# Tuning a nanobody against thioredoxin

The target is a thioredoxin from Pseudomonadota, a small protein of the family that reduces disulfide bonds. The binding site covers its active-site tryptophan, neighboring loops and parts of nearby helices.

Target sequence: MPLPNPILCVTDASFEEDVLRPPGILLLDFWAPWCAPCRLLAPLLEELAAEYAGGIRVAKINADANAAAVERLAVRSLPTLILWQDGVERERVLGLSNKSRLAAMLDRYLED

Starting nanobody: QVQLQESGGGLVQPGGSLRLSCAASGSTISLNTVGWYRQVPGKERELVATIEPDGTTNFADSARGRFTISRGNAKNTVYLQMNNLKPEDTAVYYCWSFDDYYNQERTWGQGTQVTVSS

Modelled complex:
Amino acid sequence: MPLPNPILCVTDASFEEDVLRPPGILLLDFWAPWCAPCRLLAPLLEELAAEYAGGIRVAKINADANAAAVERLAVRSLPTLILWQDGVERERVLGLSNKSRLAAMLDRYLED
Amino acid sequence: QVQLQESGGGLVQPGGSLRLSCAASGSTISLNTVGWYRQVPGKERELVATIEPDGTTNFADSARGRFTISRGNAKNTVYLQMNNLKPEDTAVYYCWSFDDYYNQERTWGQGTQVTVSS
């Protein structure tokens, strides 16, 4: 079943065009295939992307394949979610979080 | 807090083998994902291999078929067996441990040098 707001795959090469240049709200997930809590978070992010279609974009970036972004942003834990607004970092969520907490965070930025 | 010590690096001829050890102290790593990165000076780190608590392993394409990764849980150690070594395998090899449940940061060892030259 296709999702209405598919999760974008970001790389070091696409970071500027995918994360920094676009306006609006982006939720960026640093993950790795071997990271069990990252695998638990992934379906929650797909649900949020669908529920917030038209309001936010959701993206993911593999931390082992994209060392430059990891170093630039000092990402030390996985999963790490970074919320961007108009290319500026606003918040980070470290470690596994639940859907309600993430939804409450997103709602704060969409109430403008 | 876990501490990691790599050993087993050294100089080897092309086609040779080395076994790297990642010995842990301070806490057990049997419930942690453990992996190996390597880094050539001036280049970004490269993932080599991982082993998850359930025994699931993954390998970089450059290592697949030549390297194996295993646990010695009674010795709180993870091993990387490297066979048919090539000059492009020359790097500093770092082990790391990731606590899936309590601390979702990786802890890194100090690294061990592997040099493959004719």

Every structure and binding outcome here comes from prediction, not measurement. Numbering is sequential along each chain, with no antibody scheme. Each variant is built on, and compared with, the template: the best design so far. Residues belong to the nanobody unless assigned to the target.

## 1. T33I, E52Q and R106S

Thr33 (CDR1), Glu52 (CDR2) and Arg106 (CDR3) surround target Trp34, and the latter two form salt bridges with target Arg39 and Asp64, respectively. What happens when all three change?

The variant ranks far worse, with no reliable binding pose. The missing charges may matter, but the substitutions cannot be separated.

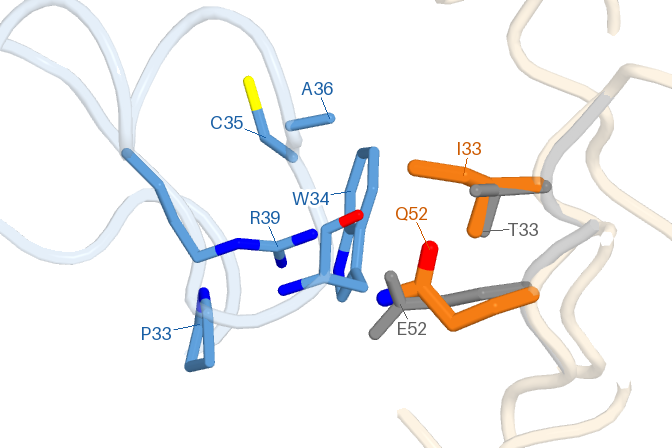
E52Q and T33I overlaid on the template's pose near target Trp34 and Arg39, with old side chains gray, new ones orange and target residues blue. Each close-up shows one of several predicted models, with close polar atoms joined by dashes; the text goes by what most predictions agree on, which may be fewer bonds.

## 2. E52D, F98I, D100I and Q104G

In CDR3, Phe98 touches target Trp34, Cys35, Pro37 and Leu78, Asp100 meets target Pro37, and Gln104 hydrogen-bonds to target Leu78, backbone to backbone. What if these change while Glu52 is shortened?

Predicted affinity falls sharply. Losing an aromatic ring or loosening the loop with glycine could contribute.

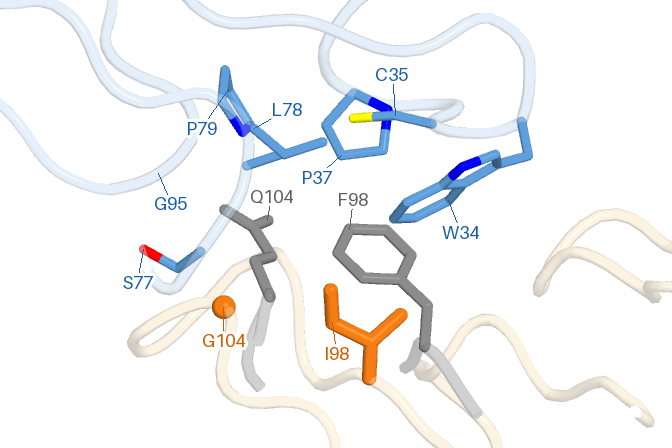
Q104G and F98I near target Trp34, Pro37 and Leu78.

## 3. T33I, E52Q and E105K

Glu105 in CDR3 lies against target Arg76 and Ser77. How does reversing its charge combine with replacing Thr33 and Glu52 beside target Trp34?

This combination is predicted to bind much worse. Lysine might repel target Arg76, though either companion substitution could be responsible.

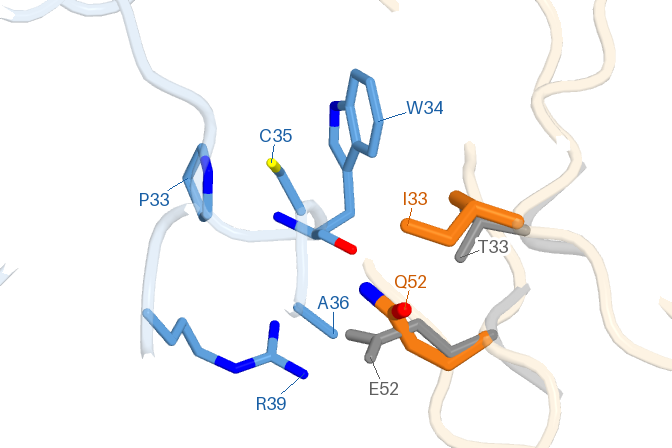
E52Q and T33I overlaid on the template's pose, by target Trp34 and Arg39.

## 4. E52Q

Glu52 touches target Trp34 and pairs with target Arg39. What does neutralizing it do on its own?

It is predicted to impair binding severely. Glutamine keeps the shape without the charge, suggesting that this particular template leans on the salt bridge.

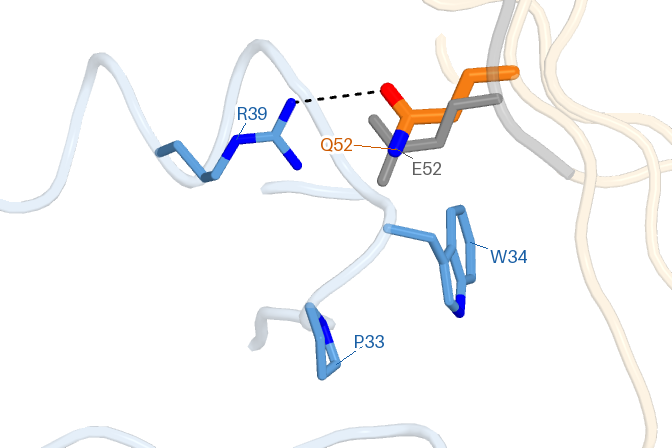
E52Q with target Pro33, Trp34 and Arg39.

## 5. T33Y, D100L and E105R

Thr33 contacts target Trp34, Asp100 target Pro37, and Glu105 target Arg76. What comes of adding a ring and replacing both acids?

The design ranks far worse. Crowding by tyrosine and repulsion between arginines are plausible causes, but no dependable pose supports either.

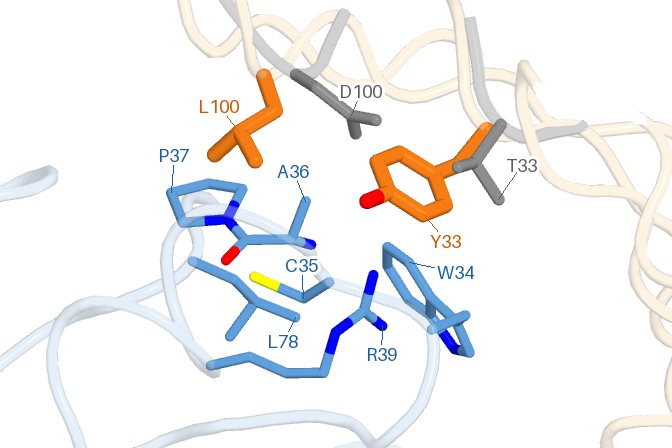
D100L and T33Y overlaid on the template's pose, near target Trp34 and Pro37.

## 6. T33H

Thr33 rests against target Trp34. How does histidine fare there?

Predicted affinity drops steeply. The space beside the tryptophan may suit a small side chain better than a ring.

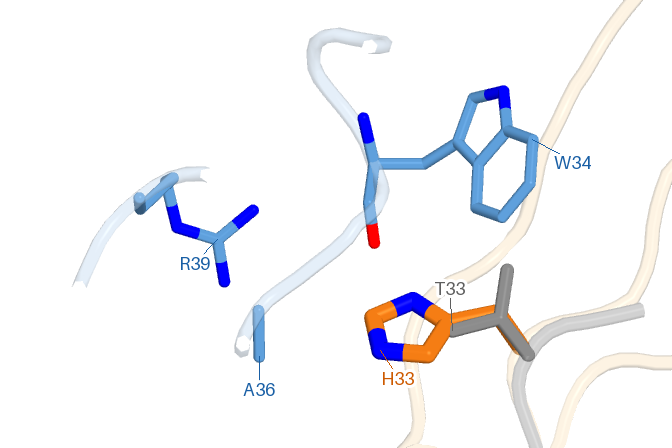
T33H beside target Trp34, Ala36 and Arg39.

## 7. R106K

Arg106 lies against target Trp34 while pairing with target Asp64. What if lysine supplies the positive charge?

The variant is predicted to bind far worse. Charge alone seems insufficient: arginine's flat guanidinium group can both cover a ring and hydrogen-bond to a carboxylate, which lysine does less well.

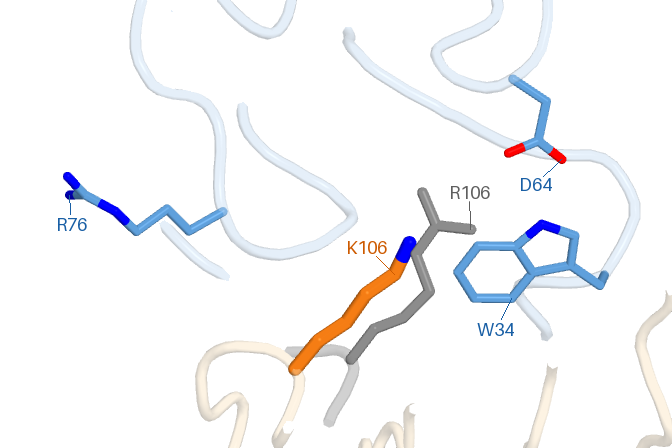
R106K with target Trp34, Asp64 and Arg76.

## 8. D100E

Asp100 touches target Pro37. What does lengthening this acid by one carbon do?

The variant ranks better and becomes the template. Glu100 touches the same proline, so the contacts do not explain the gain.

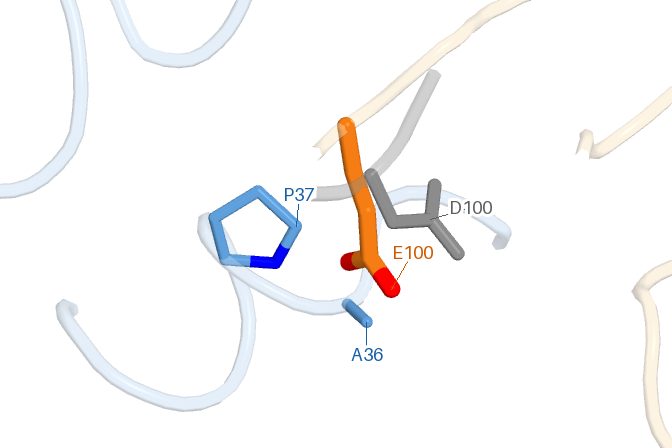
D100E beside target Ala36 and Pro37.

## 9. F98W, E105Y and R106K

Phe98 now contacts target Trp34, Cys35 and Leu78, while Glu105 meets target Arg76 and Ser77. What if both grow, and lysine replaces Arg106 opposite target Asp64?

Together they are predicted to impair binding greatly. R106K was damaging alone and may be enough to explain this.

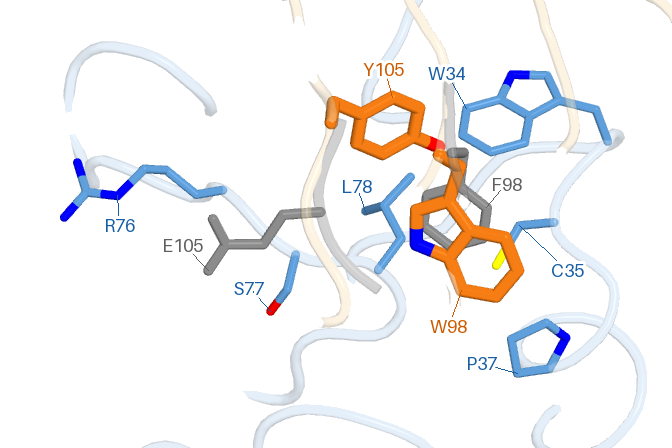
E105Y and F98W overlaid on the template's pose, near target Trp34, Arg76 and Leu78.

## 10. L31D, E52Q and Q104W

Leu31 in CDR1 has no persistent target contact, Glu52 pairs with target Arg39, and Gln104 holds target Leu78 through its backbone. How do these substitutions work together?

Predicted affinity rises, and all three enter the template. Trp104 keeps the backbone bond and adds contacts with target Pro37, Leu94 and Gly95, while Glu105 gains a salt bridge to target Arg76. Gln52 still touches target Trp34 but loses its salt bridge, and Asp31 makes no lasting contact.

The new aromatic packing probably helps offset E52Q, so costly alone, although no substitution is isolated here.

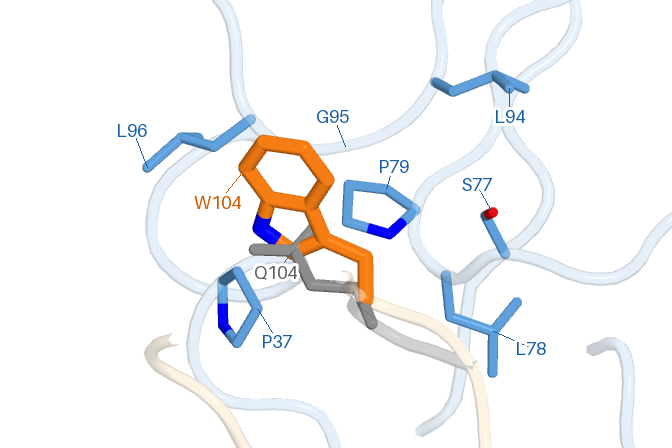
Q104W among target Pro37, Leu78, Leu94 and Gly95.

## 11. T56I, N58D, F98Y and W104Y

Thr56 and Asn58 in CDR2 lack steady target contacts, whereas Phe98 and Trp104 both meet target Pro37 and Leu78. What if the first pair changes and both aromatics become tyrosine?

The result is predicted to bind better, and all four substitutions carry forward. Tyr98 retains its packing and adds a hydrogen bond to the backbone of target Leu78. Tyr104 keeps its backbone bond and touches target Pro37, Gly95 and now Leu96 instead of Leu94. Ile56 and Asp58 find no regular partner, and Glu105 loses its salt bridge.

Satisfying a backbone polar group with the Tyr98 hydroxyl may help, but the gain belongs to the set.

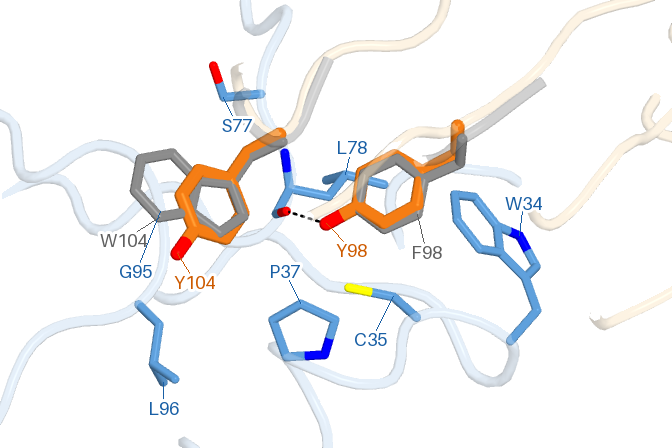
W104Y and F98Y with target Trp34, Pro37, Leu78 and Leu96.

## 12. Y98G, Y104H, E105I and R106H

Both tyrosines hydrogen-bond to target Leu78, Glu105 touches target Arg76, and Arg106 pairs with target Asp64. What follows from replacing them together?

Predicted affinity falls a long way, and no convincing pose emerges. Losing the Tyr98 ring and the arginine probably removes much of CDR3's grip.

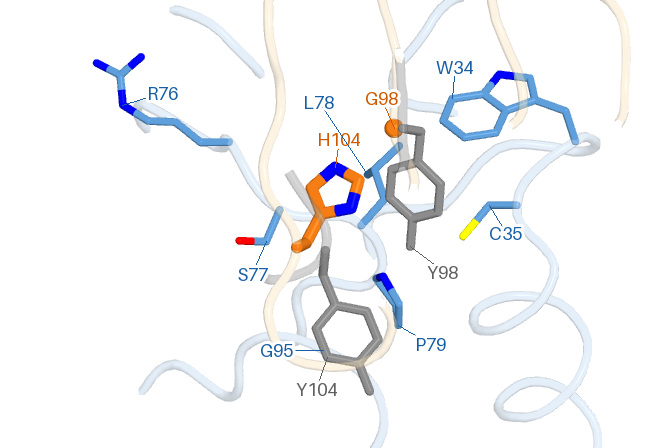
Y104H and Y98G overlaid on the template's pose, near target Trp34, Leu78 and Gly95.

## 13. R106S

Arg106 still spans target Trp34 and Asp64. How does serine do in its place?

It ranks far worse. Short and neutral, serine cannot form the salt bridge and probably covers little of the tryptophan.

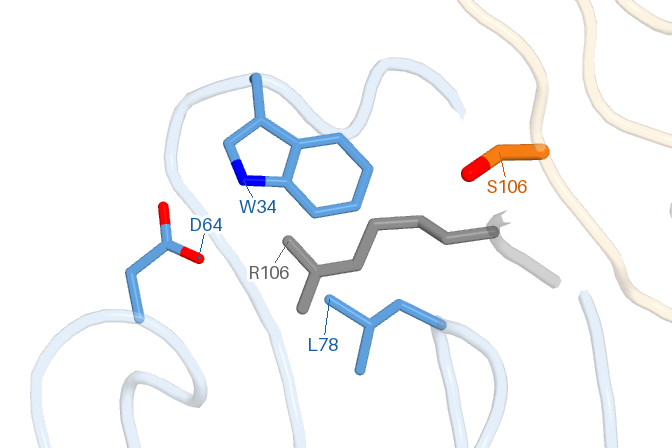
R106S with target Trp34, Asp64 and Leu78.

## 14. Y104A

Tyr104 sits against target Pro37, Gly95 and Leu96, with its backbone bonded to target Leu78. What happens with only a methyl side chain?

This substitution is predicted to impair binding heavily. Alanine could still make the backbone bond, so the lost ring is the likely cause. Glutamine served here earlier, but those templates had the Glu52 salt bridge.

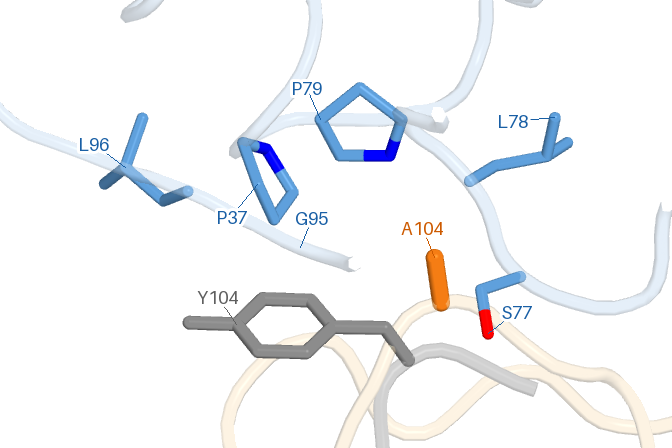
Y104A overlaid on the template's pose, by target Pro37, Gly95 and Leu96.

## 15. T33I, Y98F, Y104W and R106Y

Tyr98 and Tyr104 share target Pro37, while Thr33 and Arg106 share target Trp34. What if the tyrosines revert to earlier aromatics and the other pair changes too?

The variant is predicted to bind much worse. Phe98 and Trp104 coexisted in a previous template, so suspicion falls on R106Y and T33I.

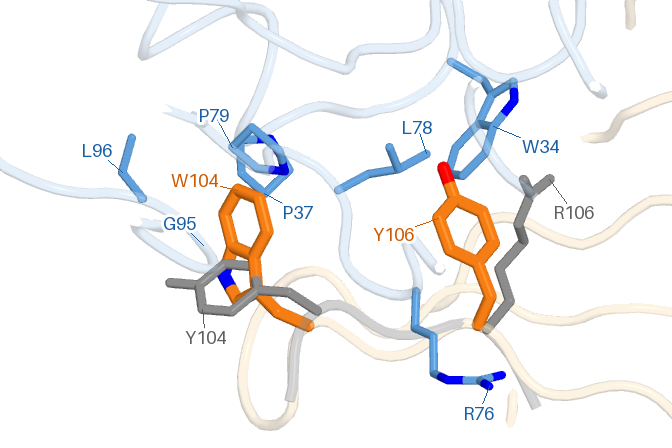
Y104W and R106Y overlaid on the template's pose, near target Trp34, Pro37 and Leu78.

## 16. T33I, T50Y, Y98K and N103D

Thr33, Thr50 (CDR2) and Tyr98 all contact target Trp34, while Asn103 (CDR3) only grazes target Ser77. How does this set of replacements fare?

It ranks far worse. Extra bulk and a charge around the tryptophan may spoil the fit, though individual effects are unknown.

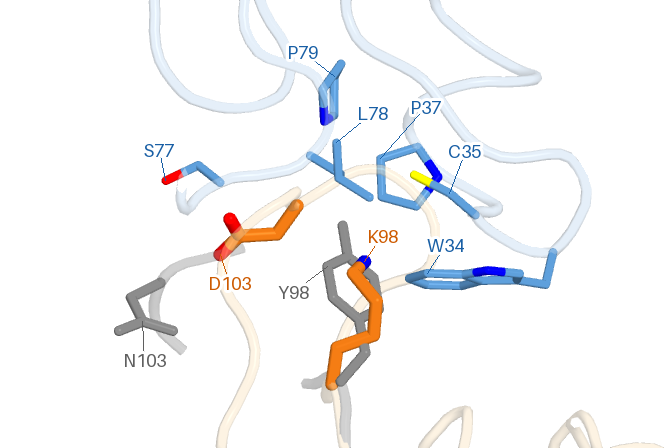
Y98K and N103D overlaid on the template's pose, near target Trp34, Ser77 and Leu78.

## 17. N103D, Y104L and E105W

Asn103 brushes target Ser77, Tyr104 covers target Pro37, and Glu105 adjoins target Arg76. What does changing this whole stretch do?

Predicted affinity falls sharply, leaving the template unchanged. Leucine may be a poor stand-in for a flat ring, but its neighbors could also be responsible.

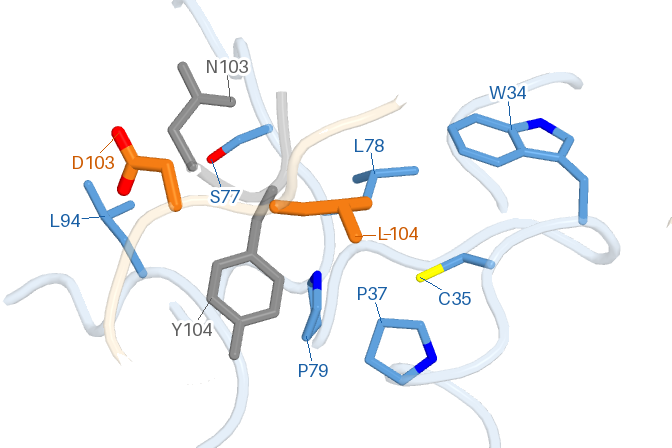
Y104L and N103D with target Pro37, Ser77 and Leu78.

## What this target wants

The best design overall is variant 11, which ranks far better than the start and has a confidently predicted interface. It carries L31D, E52Q, T56I, N58D, F98Y, D100E and Q104Y.

Final sequence: QVQLQESGGGLVQPGGSLRLSCAASGSTISDNTVGWYRQVPGKERELVATIQPDGITDFADSARGRFTISRGNAKNTVYLQMNNLKPEDTAVYYCWSYDEYYNYERTWGQGTQVTVSS

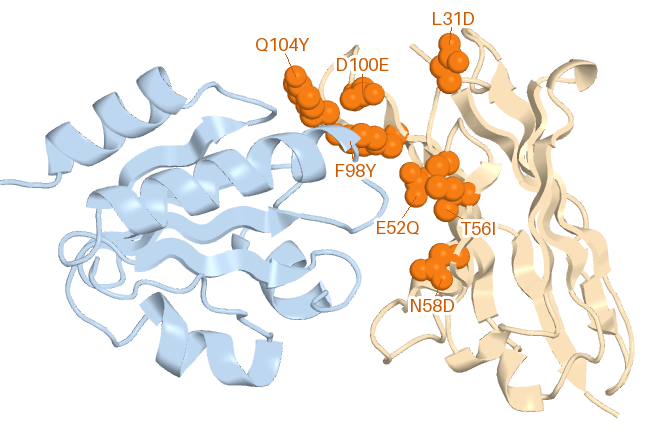
The final complex, with the target pale blue, the nanobody pale orange and side chains that differ from the start as orange spheres.

The predictions favor enclosing target Trp34 with Thr33, Thr50, Gln52, Trp96, Tyr98 and Arg106. Position 106 calls for arginine, which also pairs with target Asp64, while framework Tyr37 hydrogen-bonds to that aspartate and Leu47 rests against it.

They also favor aromatic rings at 98 and 104 against target Pro37, with hydrogen bonds to the backbone of target Leu78. The best design has tyrosine at both, and glutamate is preferred to aspartate at 100.

The changes to avoid, by these predictions, are replacing Arg106, enlarging Thr33, stripping the ring from 104, and neutralizing Glu52 without compensating contacts elsewhere. Keeping Glu105 is prudent, although it was only ever replaced alongside other residues.